# Nanobody mutations at the surface of an ASCH domain-containing protein

Target, an ASCH domain-containing protein or one domain of it: MKFTAMKILTLIIKQKWFDAILSGEKTVETREVRPTNTKYISYRDNNTGKVYKKDSDVPESAWDSEKGVDTVINHYDAIQFWVGYEKNRPGALVEVKGVELVDVCDEETKEPIVYEHNGNEYTMTEIDYHLGKVIEKMNC

Starting nanobody (VHH): QVQLVESGGGLVQPRGSLRLSCAASGFTFRKAVMSWYRQAPGKEREMVSTISGRGIHTNYSDSVKGRFTISRDNAKNTVYLHMNSLKPEDTAVYYCNAKTGKGDPWGQGTQVTVSS

Predicted starting complex, target first:
């Protein structure tokens, strides 16, 4: 039997920010996106339509092609937040209303912040999840 | 030697379109972050758009969002800026820049003039 299940992202968060989410004071959750992290984005080879979780899995011929490779934001309906790692930790399931990728720029120079990983240059990138209602609370 | 050569600038009417090109040589293009900057007379150089080498992470200044599109063709070692809905305030010299890990070379620039 097949069901269209809710897609859930699980994140660990500090108590202070968890409380702010529950009170409604915090409406955006921001996380850094790095090449070693597969939670947030995937990569589409525009020549074949195939989607890969890691940039290193994409054929070099796709990177070298005119059509290239697109970044695809992984879809989530909700975020399951947990405060820490203990068995009875507080948690909340929170709706995702929207998502965007944002490049980080130096406040003074307005320049993109750039870093190297495995010989490739990347812009420092964050993902912003726009939070909706609290669907369910755990151990609160 | 590292070289960035911009082209495609010119005189265009308001609401018109242009495509700028920047041909790159002397470094591994697909690994570099490529950017377009512009400088209007009497103003500081400002970032217009940036595109990363491995991920297609693109960024735009607020003044050009929705009107300009950056793209790259790694087979041709070329980065593009597709400019639509041009305004007089877009008038500037446009510069190509690369972040290569070994240096941050700049092109010589191409003039874009938007006038009625």
């Amino acid at each position: 039997m097949k069901f269209t299940a809710m897609k859930i992202l699980t994140l660990i968060i500090k108590q202070k920010w968890f409380d702010a989410i529950l009170s409604g004071e915090k409406t955006v959750e921001t996380r850094e996106v790095r090449p070693t992290n597969t939670k947030y984005i995937s990569y589409r080879d525009n020549n074949t339509g195939k989607v890969y979780k890691k940039d290193s899995d994409v054929p070099e011929s796709a990177w070298d092609s005119e059509k290239g490779v697109d970044t695809v934001i992984n879809h989530y309906d909700a975020i399951q937040f947990w405060v820490g790692y203990e068995k009875n930790r507080p948690g909340a399931l929170v709706e995702v209303k929207g998502v965007e990728l944002v490049d980080v720029c130096d406040e003074e120079t307005k320049e993109p912040i750039v870093y190297e990983h495995n010989g490739n240059e990347y812009t420092m990138t964050e993902i912003d999840y726009h939070l909706g209602k609290v669907i369910e609370k755990m151990n609160c | 030697q590292v070289q960035l050569v911009e082209s495609g600038g010119g005189l265009v009417q308001p609401r018109g379109s242009l495509r700028l090109s920047c041909a790159a040589s002397g470094f591994t293009f697909r690994k570099a972050v490529m950017s377009w900057y512009r400088q209007a007379p009497g103003k500081e150089r400002e970032m217009v758009s940036t595109i990363s080498g491995r991920g297609i992470h693109t960024n735009y200044s607020d003044s050009v969002k929705g009107r300009f599109t950056i793209s790259r063709d790694n087979a041709k070692n070329t980065v593009y800026l597709h400019m639509n809905s041009l305004k007089p305030e877009d008038t500037a010299v446009y510069y190509c820049n690369a972040k290569t890990g070994k240096g941050d070379p700049w092109g010589q620039g191409t003039q874009v003039t938007v006038s009625s």

Residues are numbered sequentially along each chain, without an antibody numbering scheme. The structures and the direction of every change in binding are computed, and none is confirmed by measurement.

The site is acidic, with some aromatic and aliphatic surface. On one side are the target's helical Glu60 and Trp63, a loop from Asp64 to Glu66, and a strand from Val69 to Thr71. On the other are a strand running from Asn120 to Thr125, with Val114 and the loop residues Glu111 and Pro112 nearby.

In the starting model, the binder's Arg30 (CDR1) forms salt bridges with target Glu60 and Asp64. Binder Lys31 makes a backbone hydrogen bond with target Glu121, and binder Val33 lies against target Val114 and Glu121 through Thr123. CDR2 reaches from target Glu60 to Asp103, while CDR3 contributes little.

Mutations always refer to the binder. Each mutant is made from, and compared with, the template, meaning the best design so far.

## T50A, R54K and T100R

In CDR2, Thr50 rests on target Pro112, while Arg54 forms a salt bridge with target Glu60 and lies against Trp63, Asn120 and Tyr122. Thr100 in CDR3 only grazes target Glu121. The triple mutant underperforms in silico and is set aside.

Lys54 keeps only the Trp63 contact, Ala50 hardly reaches Pro112, and Arg100 adds no firm contact. Framework contacts with target Asp64 and Glu66 also fade. The lost salt bridge is a plausible cause, but this mutant cannot separate the three mutations.

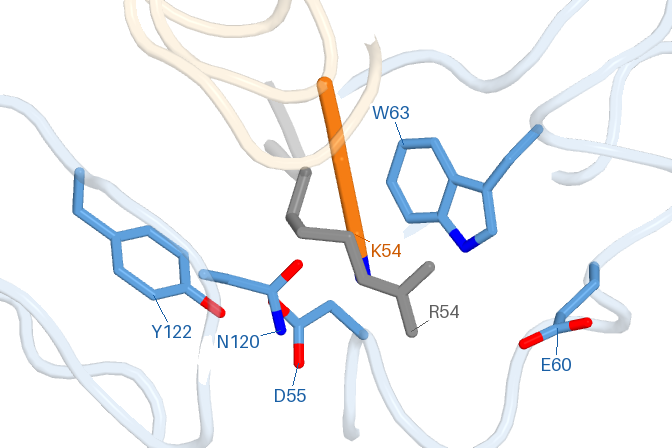
R54K beside target Glu60, Trp63, Asn120 and Tyr122, with the old side chain in gray, the new one in orange and target residues in blue. These views use one predicted model apiece and draw its polar contacts as dashes; the description keeps to bonds found in a majority of the models.

## I56D

Ile56 in CDR2 hydrogen-bonds through its backbone to target Thr71. Aspartate here is predicted to destabilize the complex severely, so the template stays.

The mutant cannot be placed reliably on the target, which leaves no contacts to interpret. A carboxylate may be repelled by the nearby target Asp70, or be costly to strip of water.

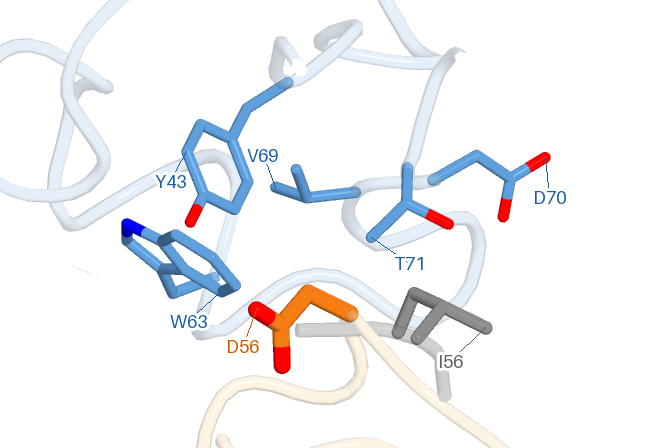
I56D with target Trp63, Val69, Asp70 and Thr71.

## A32Y

Ala32 in CDR1 has only marginal contact with target Glu121. The tyrosine mutant comes out behind in the prediction and is dropped.

Tyr32 does lie against Glu121, and binder Val33 gains a backbone hydrogen bond to it. Binder Asn59 also reaches target Pro112. However, binder Lys31 loses contact with target Asn120, and binder Lys99 with target Val114. The ring probably displaces its neighbors at a cost greater than the gain.

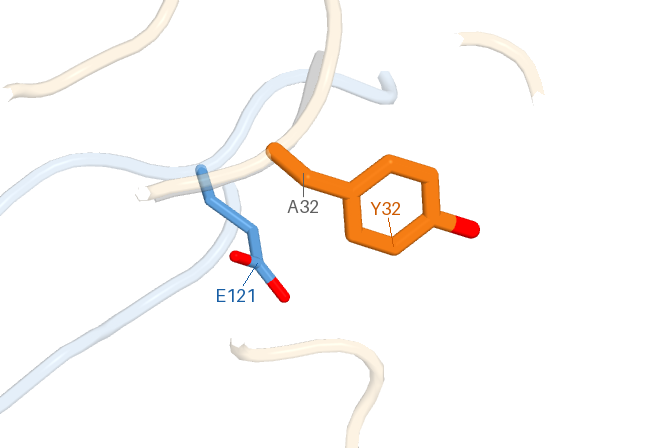
A32Y next to target Glu121.

## G101A

Gly101 in CDR3 just brushes target Glu121. Adding a methyl group is predicted to be harmful, and the mutation is not kept.

Ala101 is no more engaged than glycine, so the contacts do not explain the result. Alanine may restrict the loop's backbone while offering nothing in return.

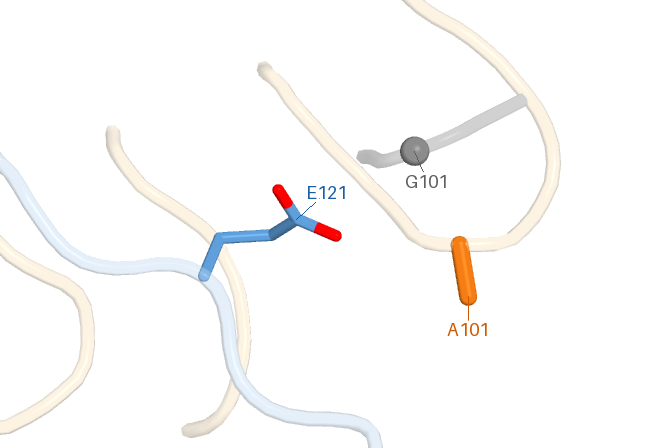
G101A next to target Glu121.

## F29V, G55A and G101R

Phe29 in CDR1 has no stable contact with the target. Gly55 in CDR2 skims target Tyr43, Trp63 and Thr71, and Gly101 skims Glu121. This combination outperforms in silico and becomes the template.

Arg101 reaches target Glu116 and Gly119, forming a salt bridge with the glutamate. Val29 stays off the interface, and Ala55 only grazes Thr71. Elsewhere, binder Arg30 settles against target Trp63 and binder Ser52 hydrogen-bonds to the backbone of target Thr123. The framework loses the hydrogen bond from Tyr37 to target Glu111 and the contact of Asn74 with target Asp64. A long cation suits this acidic surface, but no single mutation can take the credit.

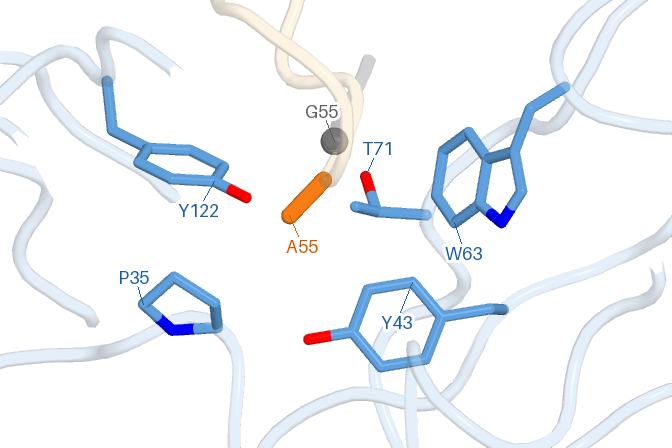
G55A among target Tyr43, Trp63, Thr71 and Tyr122.

## A32N

Ala32 still sits at the edge of target Glu121. With asparagine in its place, the mutant underperforms in silico, and alanine stays.

Asn32 gains no contact, and binder Arg101 loses its salt bridge with target Glu116. Taken with A32Y, this suggests that larger side chains here disturb the surrounding loops, whether aromatic or polar.

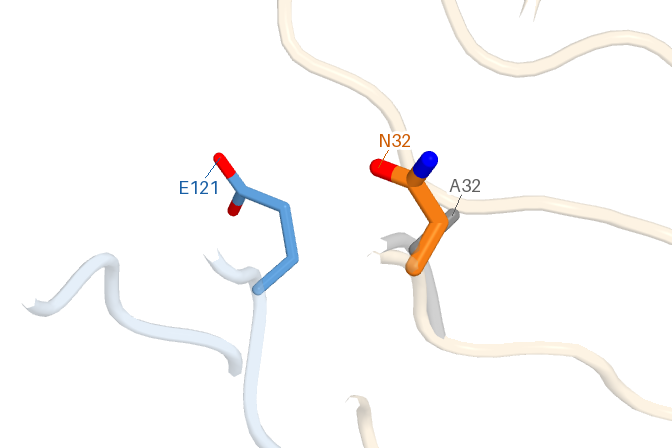
A32N next to target Glu121.

## S52A

Ser52 in CDR2 lies against target Thr123 and hydrogen-bonds to its backbone. Removing the hydroxyl is predicted to destabilize the complex, so the template is unchanged.

Ala52 has little contact with Thr123, and binder Arg101 loosens against target Glu116. One reading is that a purely nonpolar side chain is poorly suited to a spot beside polar backbone groups.

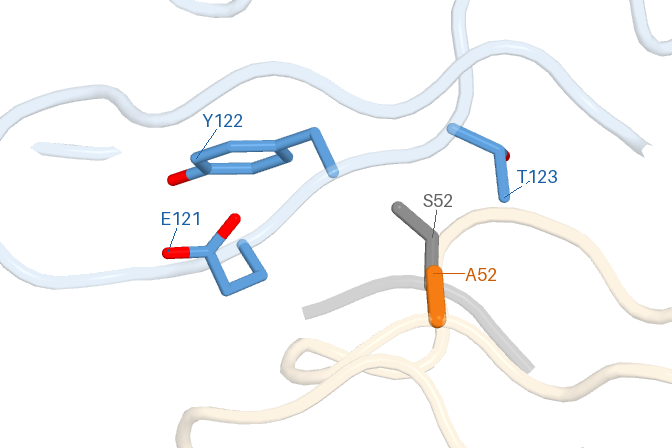
S52A beside target Glu121, Tyr122 and Thr123.

## R101K

Arg101 touches target Gly119 and forms its salt bridge with Glu116. Lysine is predicted to be harmless but no improvement, and arginine is retained.

Lys101 covers the same residues without the salt bridge. That particular ion pair therefore seems dispensable, and a long, positive side chain may be enough.

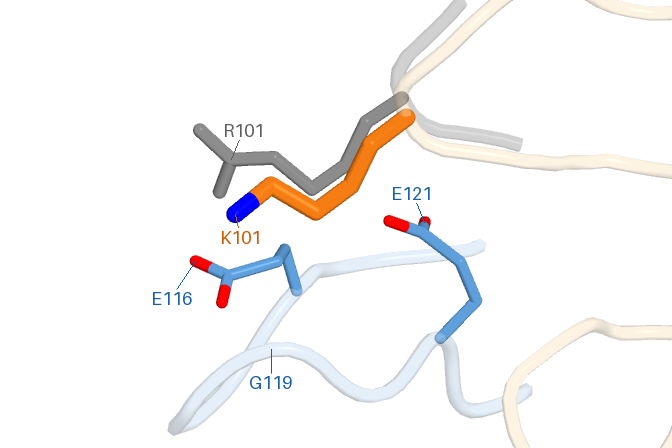
R101K with target Glu116, Gly119 and Glu121.

## S52Y, I56Y and N59H

All three positions are in CDR2. Ser52 hydrogen-bonds to target Thr123, the Ile56 backbone bonds to target Thr71, and Asn59 rests on target Asp103. The mutant comes out far behind in the prediction and is discarded.

No dependable binding arrangement emerges. Two added tyrosines could overcrowd a loop that runs close to the target, although the blame cannot be assigned to any one mutation.

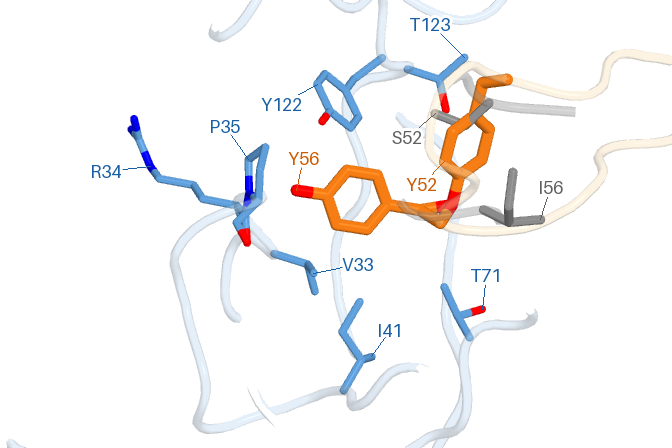
I56Y and S52Y with target residues including Pro35, Ile41, Thr71, Tyr122 and Thr123.

## S52G

This mutation removes the whole side chain of Ser52, which bonds to the backbone of target Thr123. The mutant is level with the template in silico, and serine stays.

Gly52 makes only faint contact with target Glu121 and Thr123, so the hydrogen bond is apparently not essential. Glycine may compensate through flexibility or by leaving room for water, whereas alanine keeps the bulk without the bond.

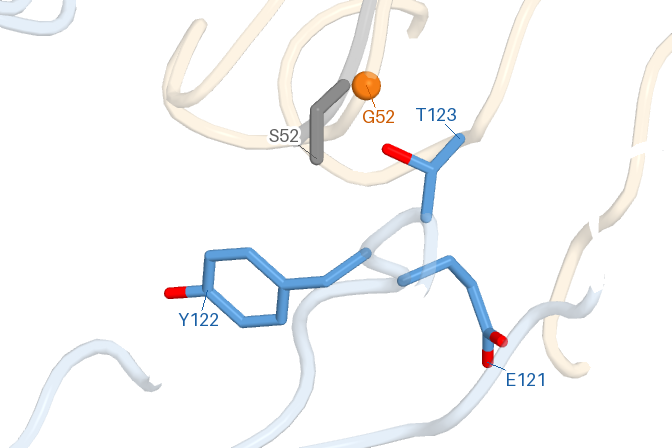
S52G beside target Glu121, Tyr122 and Thr123.

## I56S

Ile56 engages target Thr71 through its backbone, with no firm side-chain contact. Serine is predicted to stabilize the complex, and this mutant becomes the template.

Ser56 forms backbone-to-backbone hydrogen bonds with target Val69 and Thr71 and lies against Asp70. Binder Ala55 now meets target Trp63 and Val69, and binder Arg30 bonds to the Trp63 backbone. The gain comes despite binder Thr50 leaving target Pro112 and binder Arg101 leaving target Glu116. A small, neutral side chain probably lets CDR2 pair with the target strand, without the charge that aspartate would bring next to Asp70.

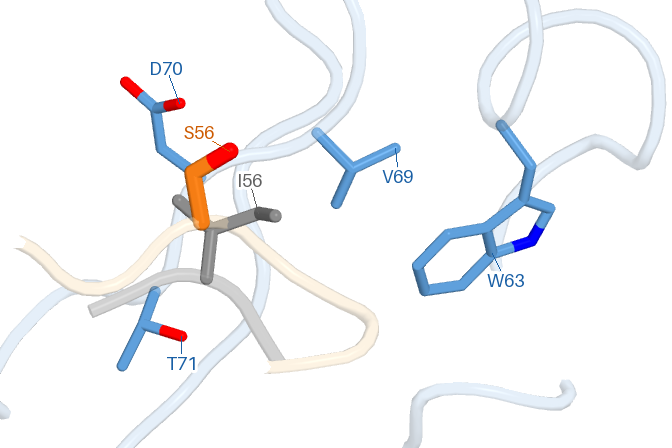
I56S with target Trp63, Val69, Asp70 and Thr71.

## K31L

Lys31 in CDR1 makes a backbone-to-backbone hydrogen bond with target Glu121. Leucine is predicted to be very harmful and is not carried forward.

The backbone bond survives, but binder Arg30 loses its bond to target Trp63, and binder Ala55 pulls away from target Tyr43 and Trp63. Lysine may supply general electrostatic attraction to the acidic site, even without a salt bridge of its own.

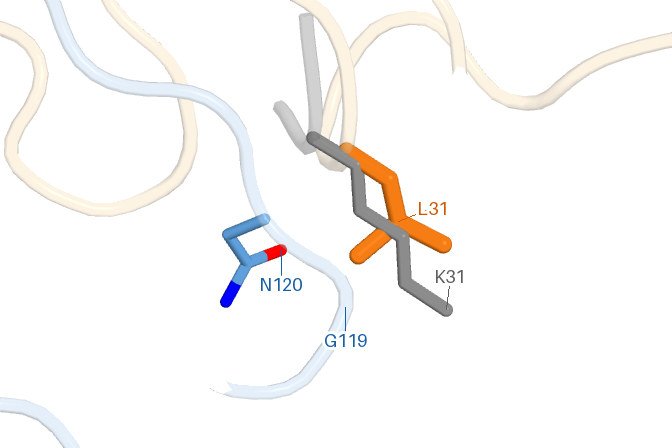
K31L near target Gly119 and Asn120.

## T100Y

Thr100 in CDR3 is at the fringe of target Glu121. The tyrosine mutant comes out ahead in the prediction and replaces the template.

Tyr100 itself remains peripheral. Its neighbor Arg101 gains a backbone hydrogen bond to target Glu121, while binder Lys99 loses contact with target Val114. The benefit is probably indirect, perhaps through a change in the shape of CDR3.

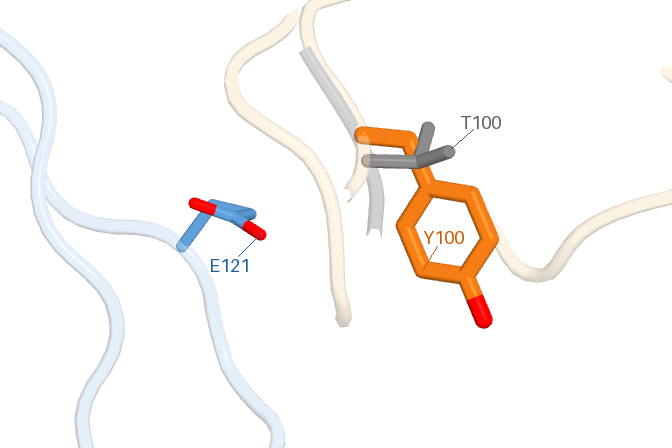
T100Y next to target Glu121.

## A55L

Ala55 now nestles against target Tyr43, Val69, Asp70 and Thr71, with a backbone hydrogen bond to Thr71. The leucine mutant underperforms by a wide margin in silico, so alanine remains.

Leu55 keeps the Thr71 bond but trades the snug contacts for one with target Tyr122. Binder Ser56 exchanges its backbone pairing with target Val69 for a different hydrogen bond. Binder Ser52 and Arg30 lose their bonds to target Thr123 and Asn120. Arg30 regains target Glu60 and binder Thr50 regains target Pro112, evidently without compensating. Leucine appears too large for this space and likely shifts the binder.

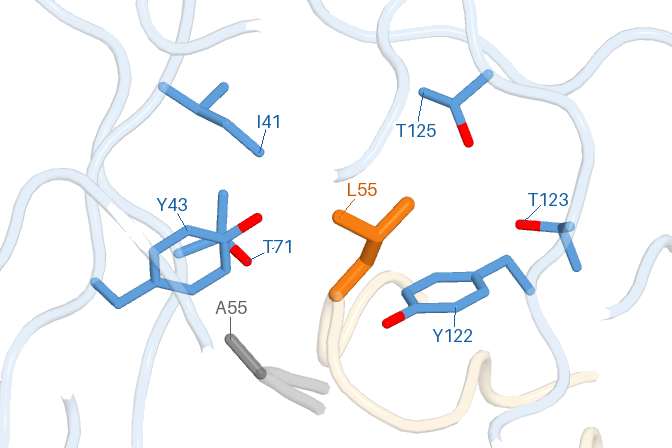
A55L, with the old binder laid onto the new pose, among target Tyr43, Thr71, Tyr122 and Thr123.

## R54K

Arg54 forms a salt bridge with target Glu60 and lies against Trp63 and Asn120. On its own, the change to lysine is predicted to destabilize the complex, and arginine is kept.

As in the earlier triple mutant, Lys54 retains only Trp63. Binder Arg30 also loses its bond to target Asn120. New contacts from binder Asn59 to target Asp103 and from binder Lys99 to target Val114 do not make up the difference. Arginine's longer reach and flat guanidinium group probably let it engage the glutamate and the tryptophan together.

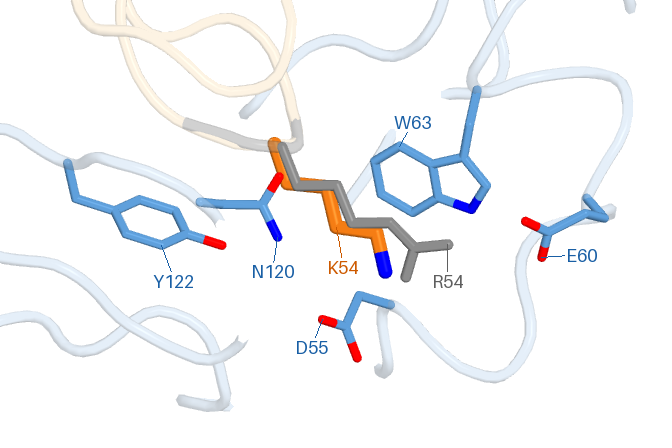
R54K beside target Glu60, Trp63, Asn120 and Tyr122.

## The resulting design

The best design carries F29V, G55A, I56S, T100Y and G101R. It far outperforms the starting nanobody in silico, and its interface is modelled with confidence.

Final sequence: QVQLVESGGGLVQPRGSLRLSCAASGFTVRKAVMSWYRQAPGKEREMVSTISGRASHTNYSDSVKGRFTISRDNAKNTVYLHMNSLKPEDTAVYYCNAKYRKGDPWGQGTQVTVSS

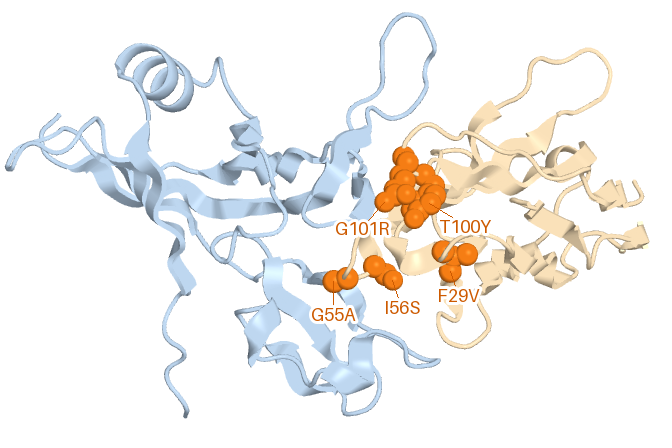
The whole final complex, with the target in pale blue, the binder in pale orange and side chains that differ from the start as orange spheres.

## What this target wants from a binder

The predictions favor backbone pairing with two target strands. Binder Ala55 and Ser56 engage target Val69 through Thr71, while binder Lys31, Gly53 and Arg101 bond through their backbones to target Glu121. Binder Val33, never varied, covers target Val114 and Glu121 through Thr123.

Close approach appears to need small binder side chains: alanine at 32 and 55, serine at 56, and serine or glycine at 52. Positive residues suit the acidic surroundings. Binder Arg54 pairs with target Glu60, Arg30 with Asp64, and Lys99 with Glu111. The predictions prefer arginine to lysine at binder position 54, accept either at 101, and favor tyrosine over threonine at 100.

They disfavor added bulk at binder positions 32 and 55, a negative charge at 56, alanine at 52 or 101, and leucine in place of Lys31.